Nanobody Variants Against the Flagellar Chaperone FliS

The surface covered by this nanobody was a largely helical face of FliS, where leucines, an alanine and a tryptophan lay near acidic side chains and an adjoining loop. The target, FliS, is a flagellar secretion chaperone, in this case from Betaproteobacteria.

Target sequence: MNMTAAIKAYSNVAIESKTHSSDPHKLILMLYQGALLSIASAKNQMMRNEIAAKGKSISQAIAIINEGLKASLDMKVGAPLVQNLSDLYDYMCQRLLVANMKNDTAILDEVSTLLIDLRGAWEGIRPIEARPQTNSPQQPAAKMPLVYGRM

Starting nanobody (VHH) sequence: QVQLVESGGGLVQPGGSLRLSCAASGRTRFINFILAMAWFRQAPGQGLEAVATINLLTGSTYYADSVKGRFTISRDNSKNTLYLQMNSLRAEDTAVYYCAARVINSGGFGYWGQGTLVTVSS

Here is the predicted structure of the unmutated complex.
């Protein structure tokens, strides 16, 4: 499997231009962007009942995830996080196959949300993201301070 | 879901050191997919301040300017435990310290511990 070949599978000139930076993190981020674009295309085609195009877009997303993102983990030795990422990429591909079979846009949205979250983590943790968020209703039954104003 | 339990707080003199621990536990489909962990603190009468963050995908760390060079965030992957080594402690470091986790599909730091009190005084 060739990471350069996976990038070229997008046939996106903007993605090609950015790969000349030779920053490994930029290459991974471009793969995430490519997968997200393919899923967005599949969702649009699914809603327009363009069955052949939708199948091709989903197959492209799977190829980017499996042959680009998952294969790039083999270039980084040995952490338990590597296995967890590999398992998550496998899950995404399985979900995309189900979405294709059932024409289920909600499953496409599920996979997109996971990829967006992972892309954000690859872009780094920003100071703003470290602040408490007002929409964290899933905070455990911890005795958190109640903050009604800006802190 | 995910539970976070802090420990290691206490009373210490200025210039002293403490090491905080945060144990993560719980059984969910995504428990092993914590994307980032962080320490926050809240001094009496103050808002929450992000003290240190570690990105578990990249290994990158962030520190508040007030603690740079004195505090170190680290993780023991085999024990699902986050640490904060606090050196050269000052009175203004007195606060309740909270461990927080950003889990996949959570949109932010959605899981919080109960906090551990650190008091720095002569």
């Amino acid at each position: 499997m060739n990471m350069t070949a996976a990038i070229k599978a997008y046939s996106n000139v903007a993605i090609e231009s950015k790969t000349h930076s030779s920053d490994p993190h930029k290459l991974i981020l471009m793969l995430y962007q490519g997968a997200l674009l393919s899923i967005a295309s599949a969702k649009n085609q699914m809603m327009r009942n363009e069955i052949a195009a939708k199948g091709k877009s989903i197959s492209q997303a799977i190829a980017i995830i499996n042959e680009g993102l998952k294969a790039s983990l083999d270039m980084k030795v040995g952490a338990p996080l590597v296995q967890n990422l590999s398992d998550l990429y496998d899950y995404m591909c399985q979900r995309l196959l189900v979405a294709n079979m059932k024409n289920d846009t909600a499953i496409l949205d599920e996979v997109s949300t996971l990829l967006i979250d992972l892309r954000g983590a690859w872009e780094g943790i920003r100071p703003i993201e470290a602040r408490p968020q007002t929409n964290s209703p899933q905070q455990p039954a911890a005795k958190m301070p109640l903050v009604y104003g800006r802190m | 879901q995910v539970q976070l339990v802090e420990s290691g707080g206490g009373l210490v003199q200025p210039g002293g050191s403490l090491r905080l621990s945060c144990a993560a536990s719980g059984r969910t489909r995504f428990i092993n997919f914590i994307l980032a962990m962080a320490w926050f603190r809240q001094a009496p009468g103050q808002g929450l301040e992000a003290v240190a963050t570690i990105n578990l995908l990249t290994g990158s760390t962030y520190y508040a300017d007030s603690v740079k060079g004195r505090f170190t965030i680290s993780r023991d992957n085999s024990k699902n435990t986050l640490y904060l080594q606090m050196n050269s402690l000052r009175a203004e470091d007195t606060a309740v310290y909270y461990c927080a986790a950003r889990v996949i599909n959570s949109g932010g730091f959605g899981y919080w511990g109960q906090g551990t009190l650190v008091t720095v005084s002569s």

Every structure and every verdict on binding here came from computation, with no experiment behind it. Each candidate was made from the best design so far, called the parent sequence, and was compared with it. Residues are numbered sequentially along each chain, without an antibody numbering scheme, and all mutations were in the binder.

1. The first candidate combined L57G in CDR2 with G110A in CDR3. L57 had rested against the target's L81, A121 and W122, while G110 had only grazed its S136. The pair scored far below the parent sequence. No reliable pose was predicted, so the new contacts were unknown. Loss of the leucine's hydrophobic packing was a plausible cause, although the effects of the two mutations could not be separated.

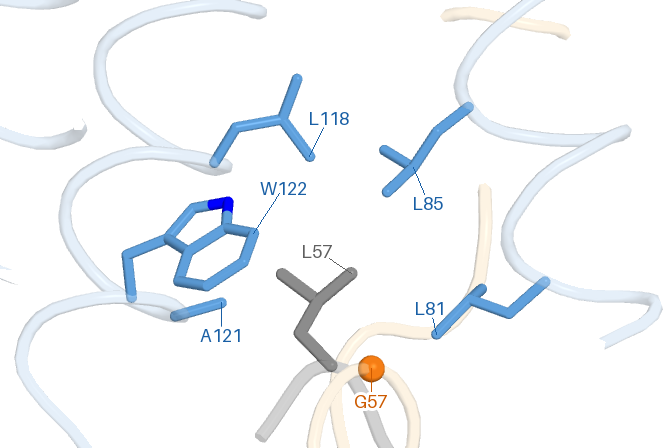
L57G laid onto the earlier design's pose, with the old side chain in gray, the new residue in orange, and target residues L81, L85, L118, A121 and W122 in blue. Each close-up shows one of several predicted models, with close polar atoms joined by dashes; a bond that most other predictions lack is treated as absent in the text.

2. F33Q replaced a CDR1 phenylalanine whose ring had lain among L81, N84, L85, L88 and L118 of FliS. This candidate came out far behind in the prediction and could not be placed on the target with confidence. A polar amide was probably a poor substitute in so leucine-rich a patch, since burying it costs hydrogen bonds to water.

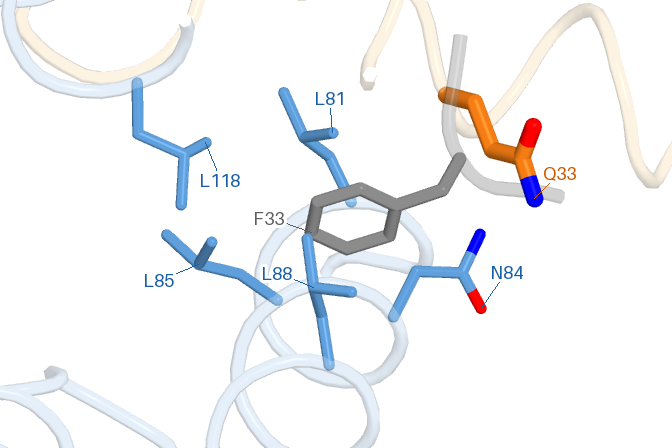
F33Q with target residues L81, N84, L85, L88 and L118.

3. T58I changed a CDR2 threonine that had touched the target's W122. The result was inferior by the score, and its pose was too uncertain to interpret. Isoleucine keeps threonine's branch at the beta carbon while adding bulk, and that shape may have fitted badly here.

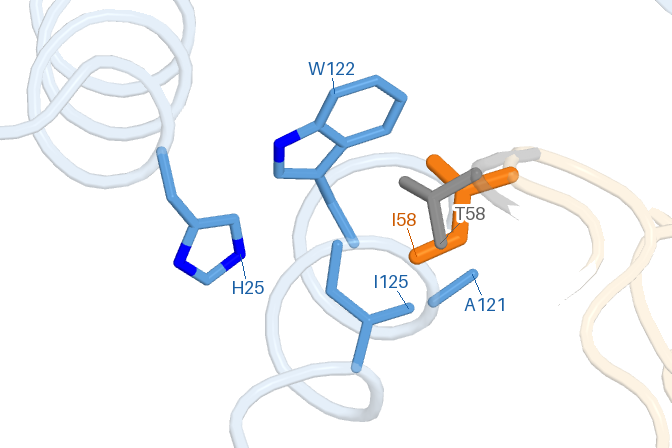
T58I with target residues H25, A121, W122 and I125.

4. L57W put a tryptophan in place of the CDR2 leucine that had met L81, A121 and W122 on the target. The candidate scored below the parent sequence, again without a dependable pose. Both side chains are hydrophobic, so the likelier difficulty was the size and rigidity of the indole ring.

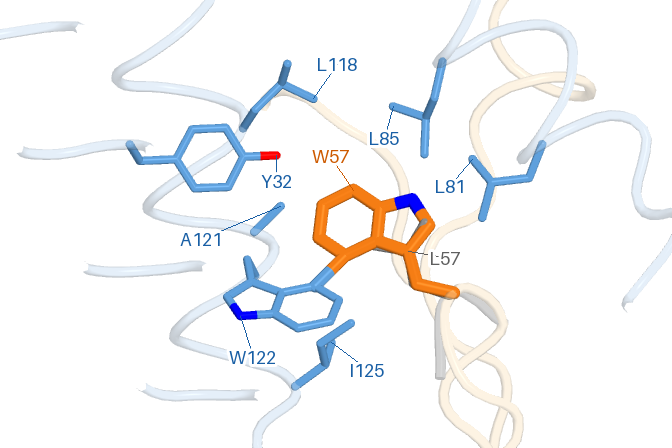
L57W with target residues Y32, L81, L85, L118, A121, W122 and I125.

5. A36Y in CDR1 was paired with I104V in CDR3. A36 had contacted the target's I125, and I104 its L114, D117 and L118. This candidate came out far ahead and became the parent sequence. In a shifted pose, Y36 lay against A121 and P127 of FliS and hydrogen-bonded to the backbone of I125, while V104 kept L114 and D117. The binder's Y62 also gained a hydrogen bond to the target backbone at G124, and its N105 reached target T113. The tyrosine may have anchored the target's loop, and the smaller valine may have eased the fit against the helix, but neither was tested alone.

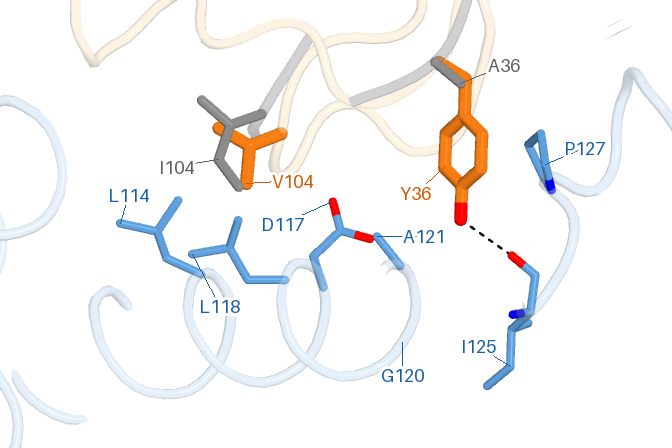
A36Y and I104V, with the old binder laid onto the new pose, among target residues L114, D117, L118, G120, A121, I125 and P127.

6. L56F enlarged a CDR2 residue that had only brushed the target's T4 and L81. It scored about level with the parent sequence and was not kept. The pose moved, but the phenylalanine still made only glancing contact with L81, suggesting that the larger ring found little extra surface to cover.

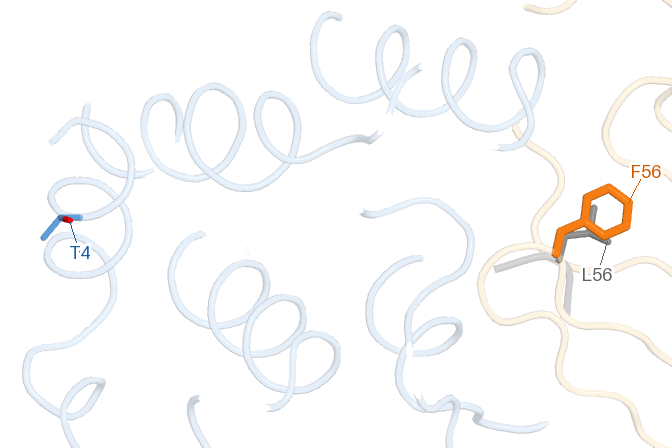
L56F with target residue T4.

7. N55T altered the CDR2 asparagine that had hydrogen-bonded to the target backbone at A121. The candidate came out behind in the prediction. Threonine touched A121 without forming that bond, and as the pose shifted, the binder's F30 lost contact with target D87. The shorter side chain probably could not bring its hydroxyl to where the amide had been.

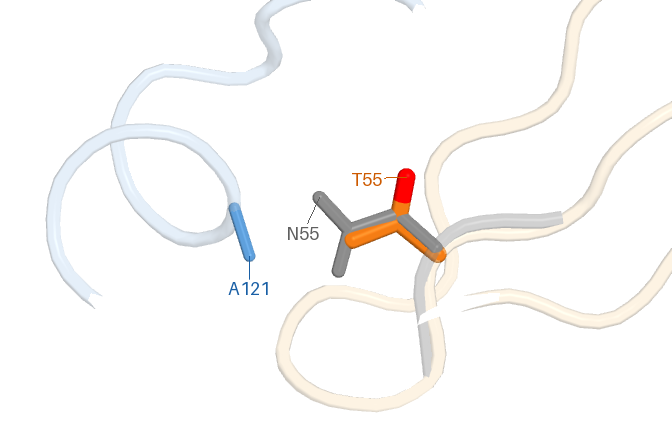
N55T beside target residue A121, with the old binder laid onto the new pose.

8. T58L returned to the CDR2 threonine next to the target's W122. This candidate was superior by the score, and the mutation was carried forward. Leucine still lay against W122, in an adjusted pose. Because it branches farther from the backbone than isoleucine does, it may have presented its nonpolar surface to the ring more comfortably. The comparison was imperfect, however, because T58I had been made in an earlier parent sequence.

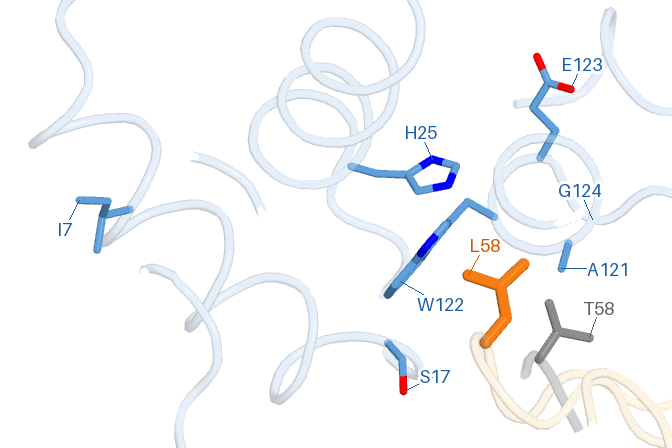
T58L with target residues I7, S17, H25, A121, W122, E123 and G124.

9. F30P exchanged a CDR1 phenylalanine, which had leaned on D87 and Y91 of FliS, for proline. The candidate scored above the parent sequence and replaced it. Proline kept both partners, and a change in pose brought the binder's L35 against target A121. Since proline restricts the backbone, the gain may have come from holding CDR1 in a suitable shape.

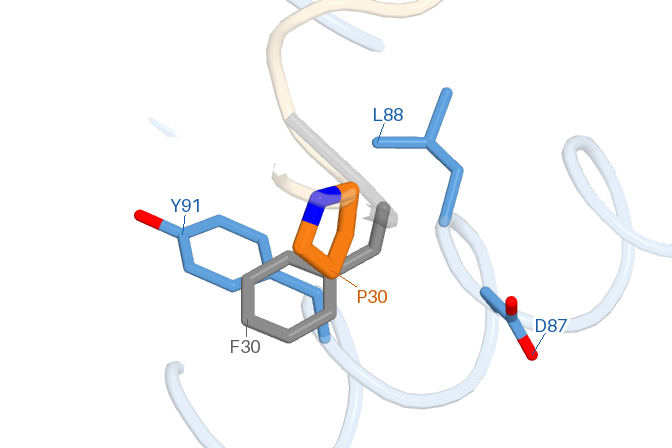
F30P with target residues D87, L88 and Y91.

10. V104Y placed an aromatic ring in CDR3, where the valine by then touched the target's L114, D117 and L118. It was far inferior by the score. Tyrosine kept those neighbors and also reached target L88, but the pose shifted. The binder's R102 lost its salt bridge to D117, and its N105 came away from L114. The added bulk apparently disturbed interactions worth more than the contact it gained.

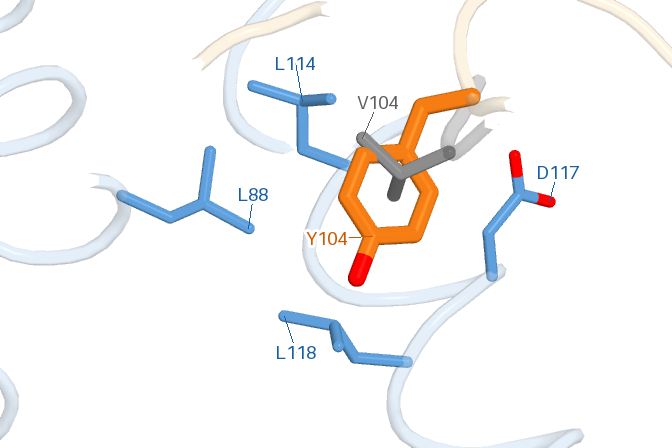
V104Y with target residues L88, L114, D117 and L118.

11. V104R introduced a positive charge at the same site, where valine had met the target's acidic D117 as well as L114 and L118. The candidate came out far behind. Arginine touched only D117, and the salt bridge from binder R102 to that residue disappeared. Also lost were the hydrogen bond from binder Y62 to target G124 and the packing of binder N105 against target T113. A long, charged side chain probably suited the leucines poorly and may have competed with R102.

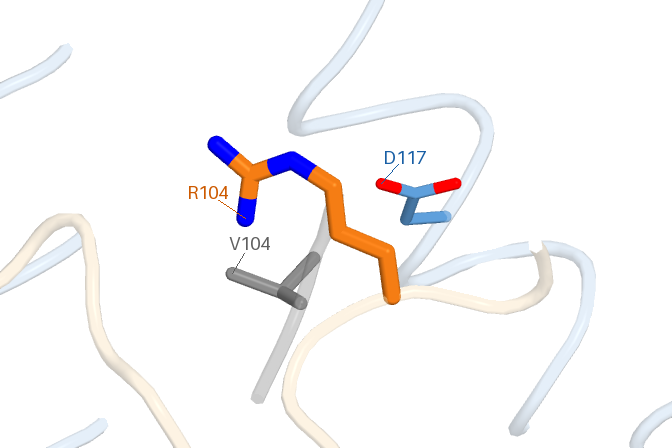
V104R beside target residue D117, with the old binder laid onto the new pose.

12. S106T added a methyl group to a CDR3 serine at the very edge of contact with target D117. The prediction was essentially a tie, and the parent sequence stayed. Despite some movement of the pose, threonine likewise only skimmed D117, so the methyl seemed to have little to act on.

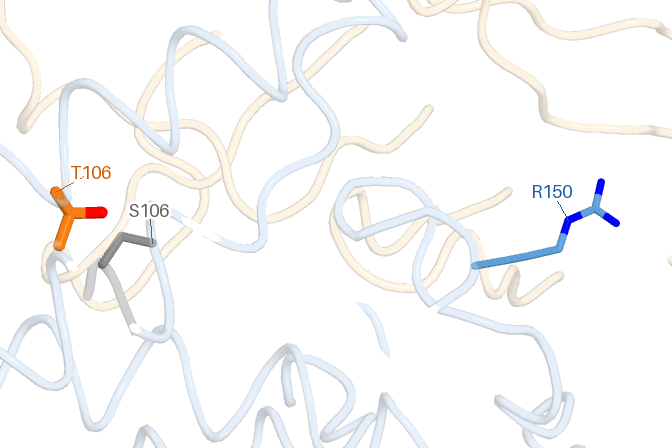
S106T with target residue R150.

13. G107P stiffened CDR3 at a glycine that had made faint contact with the target's E129. It scored about the same as the parent sequence and was not retained. In the altered pose, proline grazed target I128, while the binder's T53 gained contact with target P127 and its R102 lost that contact. These small changes may have offset each other.

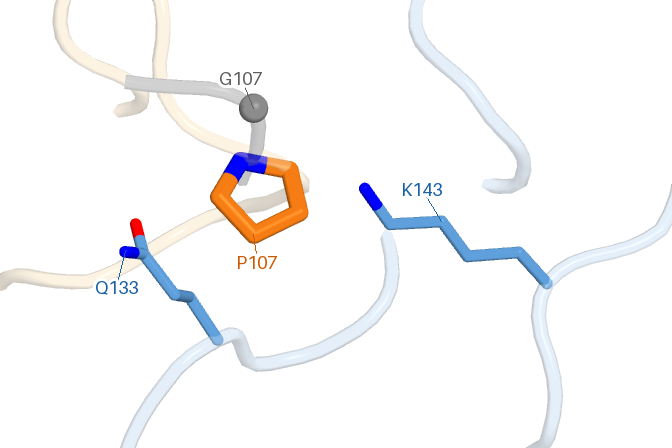
G107P with target residues Q133 and K143.

14. F33L and Y36M together removed two aromatic rings from CDR1. F33 had covered the target's L81, N84, L85, L88 and L118, and Y36 had met its A121, P127 and the backbone of I125. The candidate scored below the parent sequence. L33 retained N84, L85 and L88, while M36 kept only P127. As the pose moved, binder residues R27, P30 and L57 gained interactions with target N84, L88 and L81, respectively, but binder Y62 lost its bond to G124 and binder F109 left A130. The gains presumably failed to offset the thinner packing and missing hydrogen bonds, though neither mutation could be blamed alone.

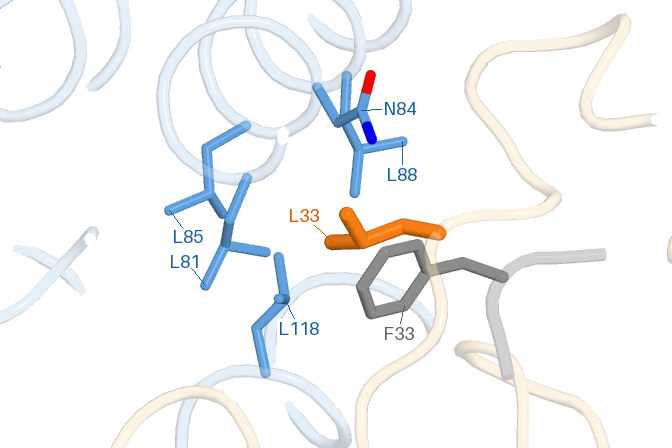
F33L with target residues L81, N84, L85, L88 and L118.

15. L57A shortened the CDR2 leucine, which in this parent sequence sat against the target's A121 and W122. The candidate was far inferior by the score. Alanine still touched both residues, but the pose changed, separating binder A50 from target A130 and binder R102 from target P127. A methyl group probably filled too little of the space that leucine had occupied, a reading consistent with the earlier candidate containing L57G.

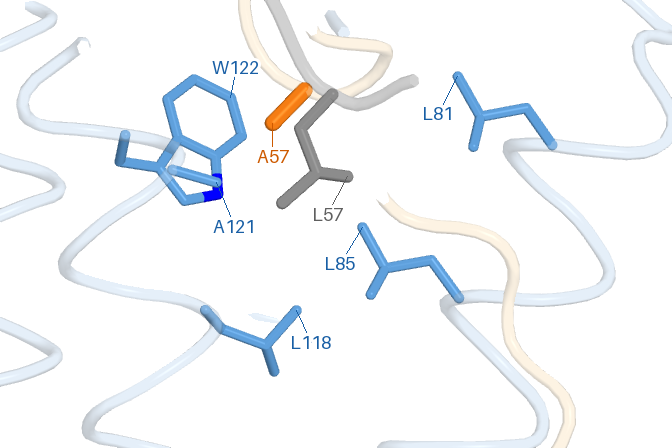
L57A with target residues L81, L85, L118, A121 and W122.

The best design overall was candidate 9, which carried F30P, A36Y, T58L and I104V. It scored far above the starting nanobody, and its interface was predicted with confidence.

Final nanobody sequence: QVQLVESGGGLVQPGGSLRLSCAASGRTRPINFILYMAWFRQAPGQGLEAVATINLLLGSTYYADSVKGRFTISRDNSKNTLYLQMNSLRAEDTAVYYCAARVVNSGGFGYWGQGTLVTVSS

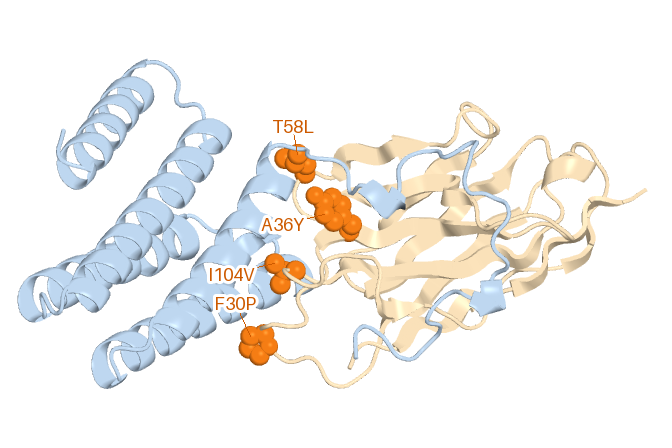
The whole final complex, with FliS in pale blue, the nanobody in pale orange, and the side chains that differ from the start as orange spheres.

Against this target, the predictions favored hydrophobic side chains matched in size and shape to the helical face. In the binder, that meant phenylalanine at 33 for the target's patch of L81, L85, L88 and L118, leucines at 57 and 58 beside its W122, and a compact valine at 104 against its L114, D117 and L118. Proline was preferred to phenylalanine at binder position 30, next to target D87 and Y91.

Around this packing, the favored design placed polar groups precisely. The binder's Y36, N55 and Y62 hydrogen-bonded to the target backbone at I125, A121 and G124, respectively. Its R102 formed salt bridges with target D117 and E129, and its N105 bonded to target T113 and D117.

The predictions disfavored glutamine at binder position 33, much smaller or larger residues at 57, isoleucine at 58, threonine at 55, tyrosine or arginine at 104, and the joint removal of the rings at 33 and 36. The mutations tried at the marginal positions 56, 106 and 107 made little difference. Predicted binding was best when side chains covered the hydrophobic surface while leaving the neighboring salt bridges and backbone hydrogen bonds intact.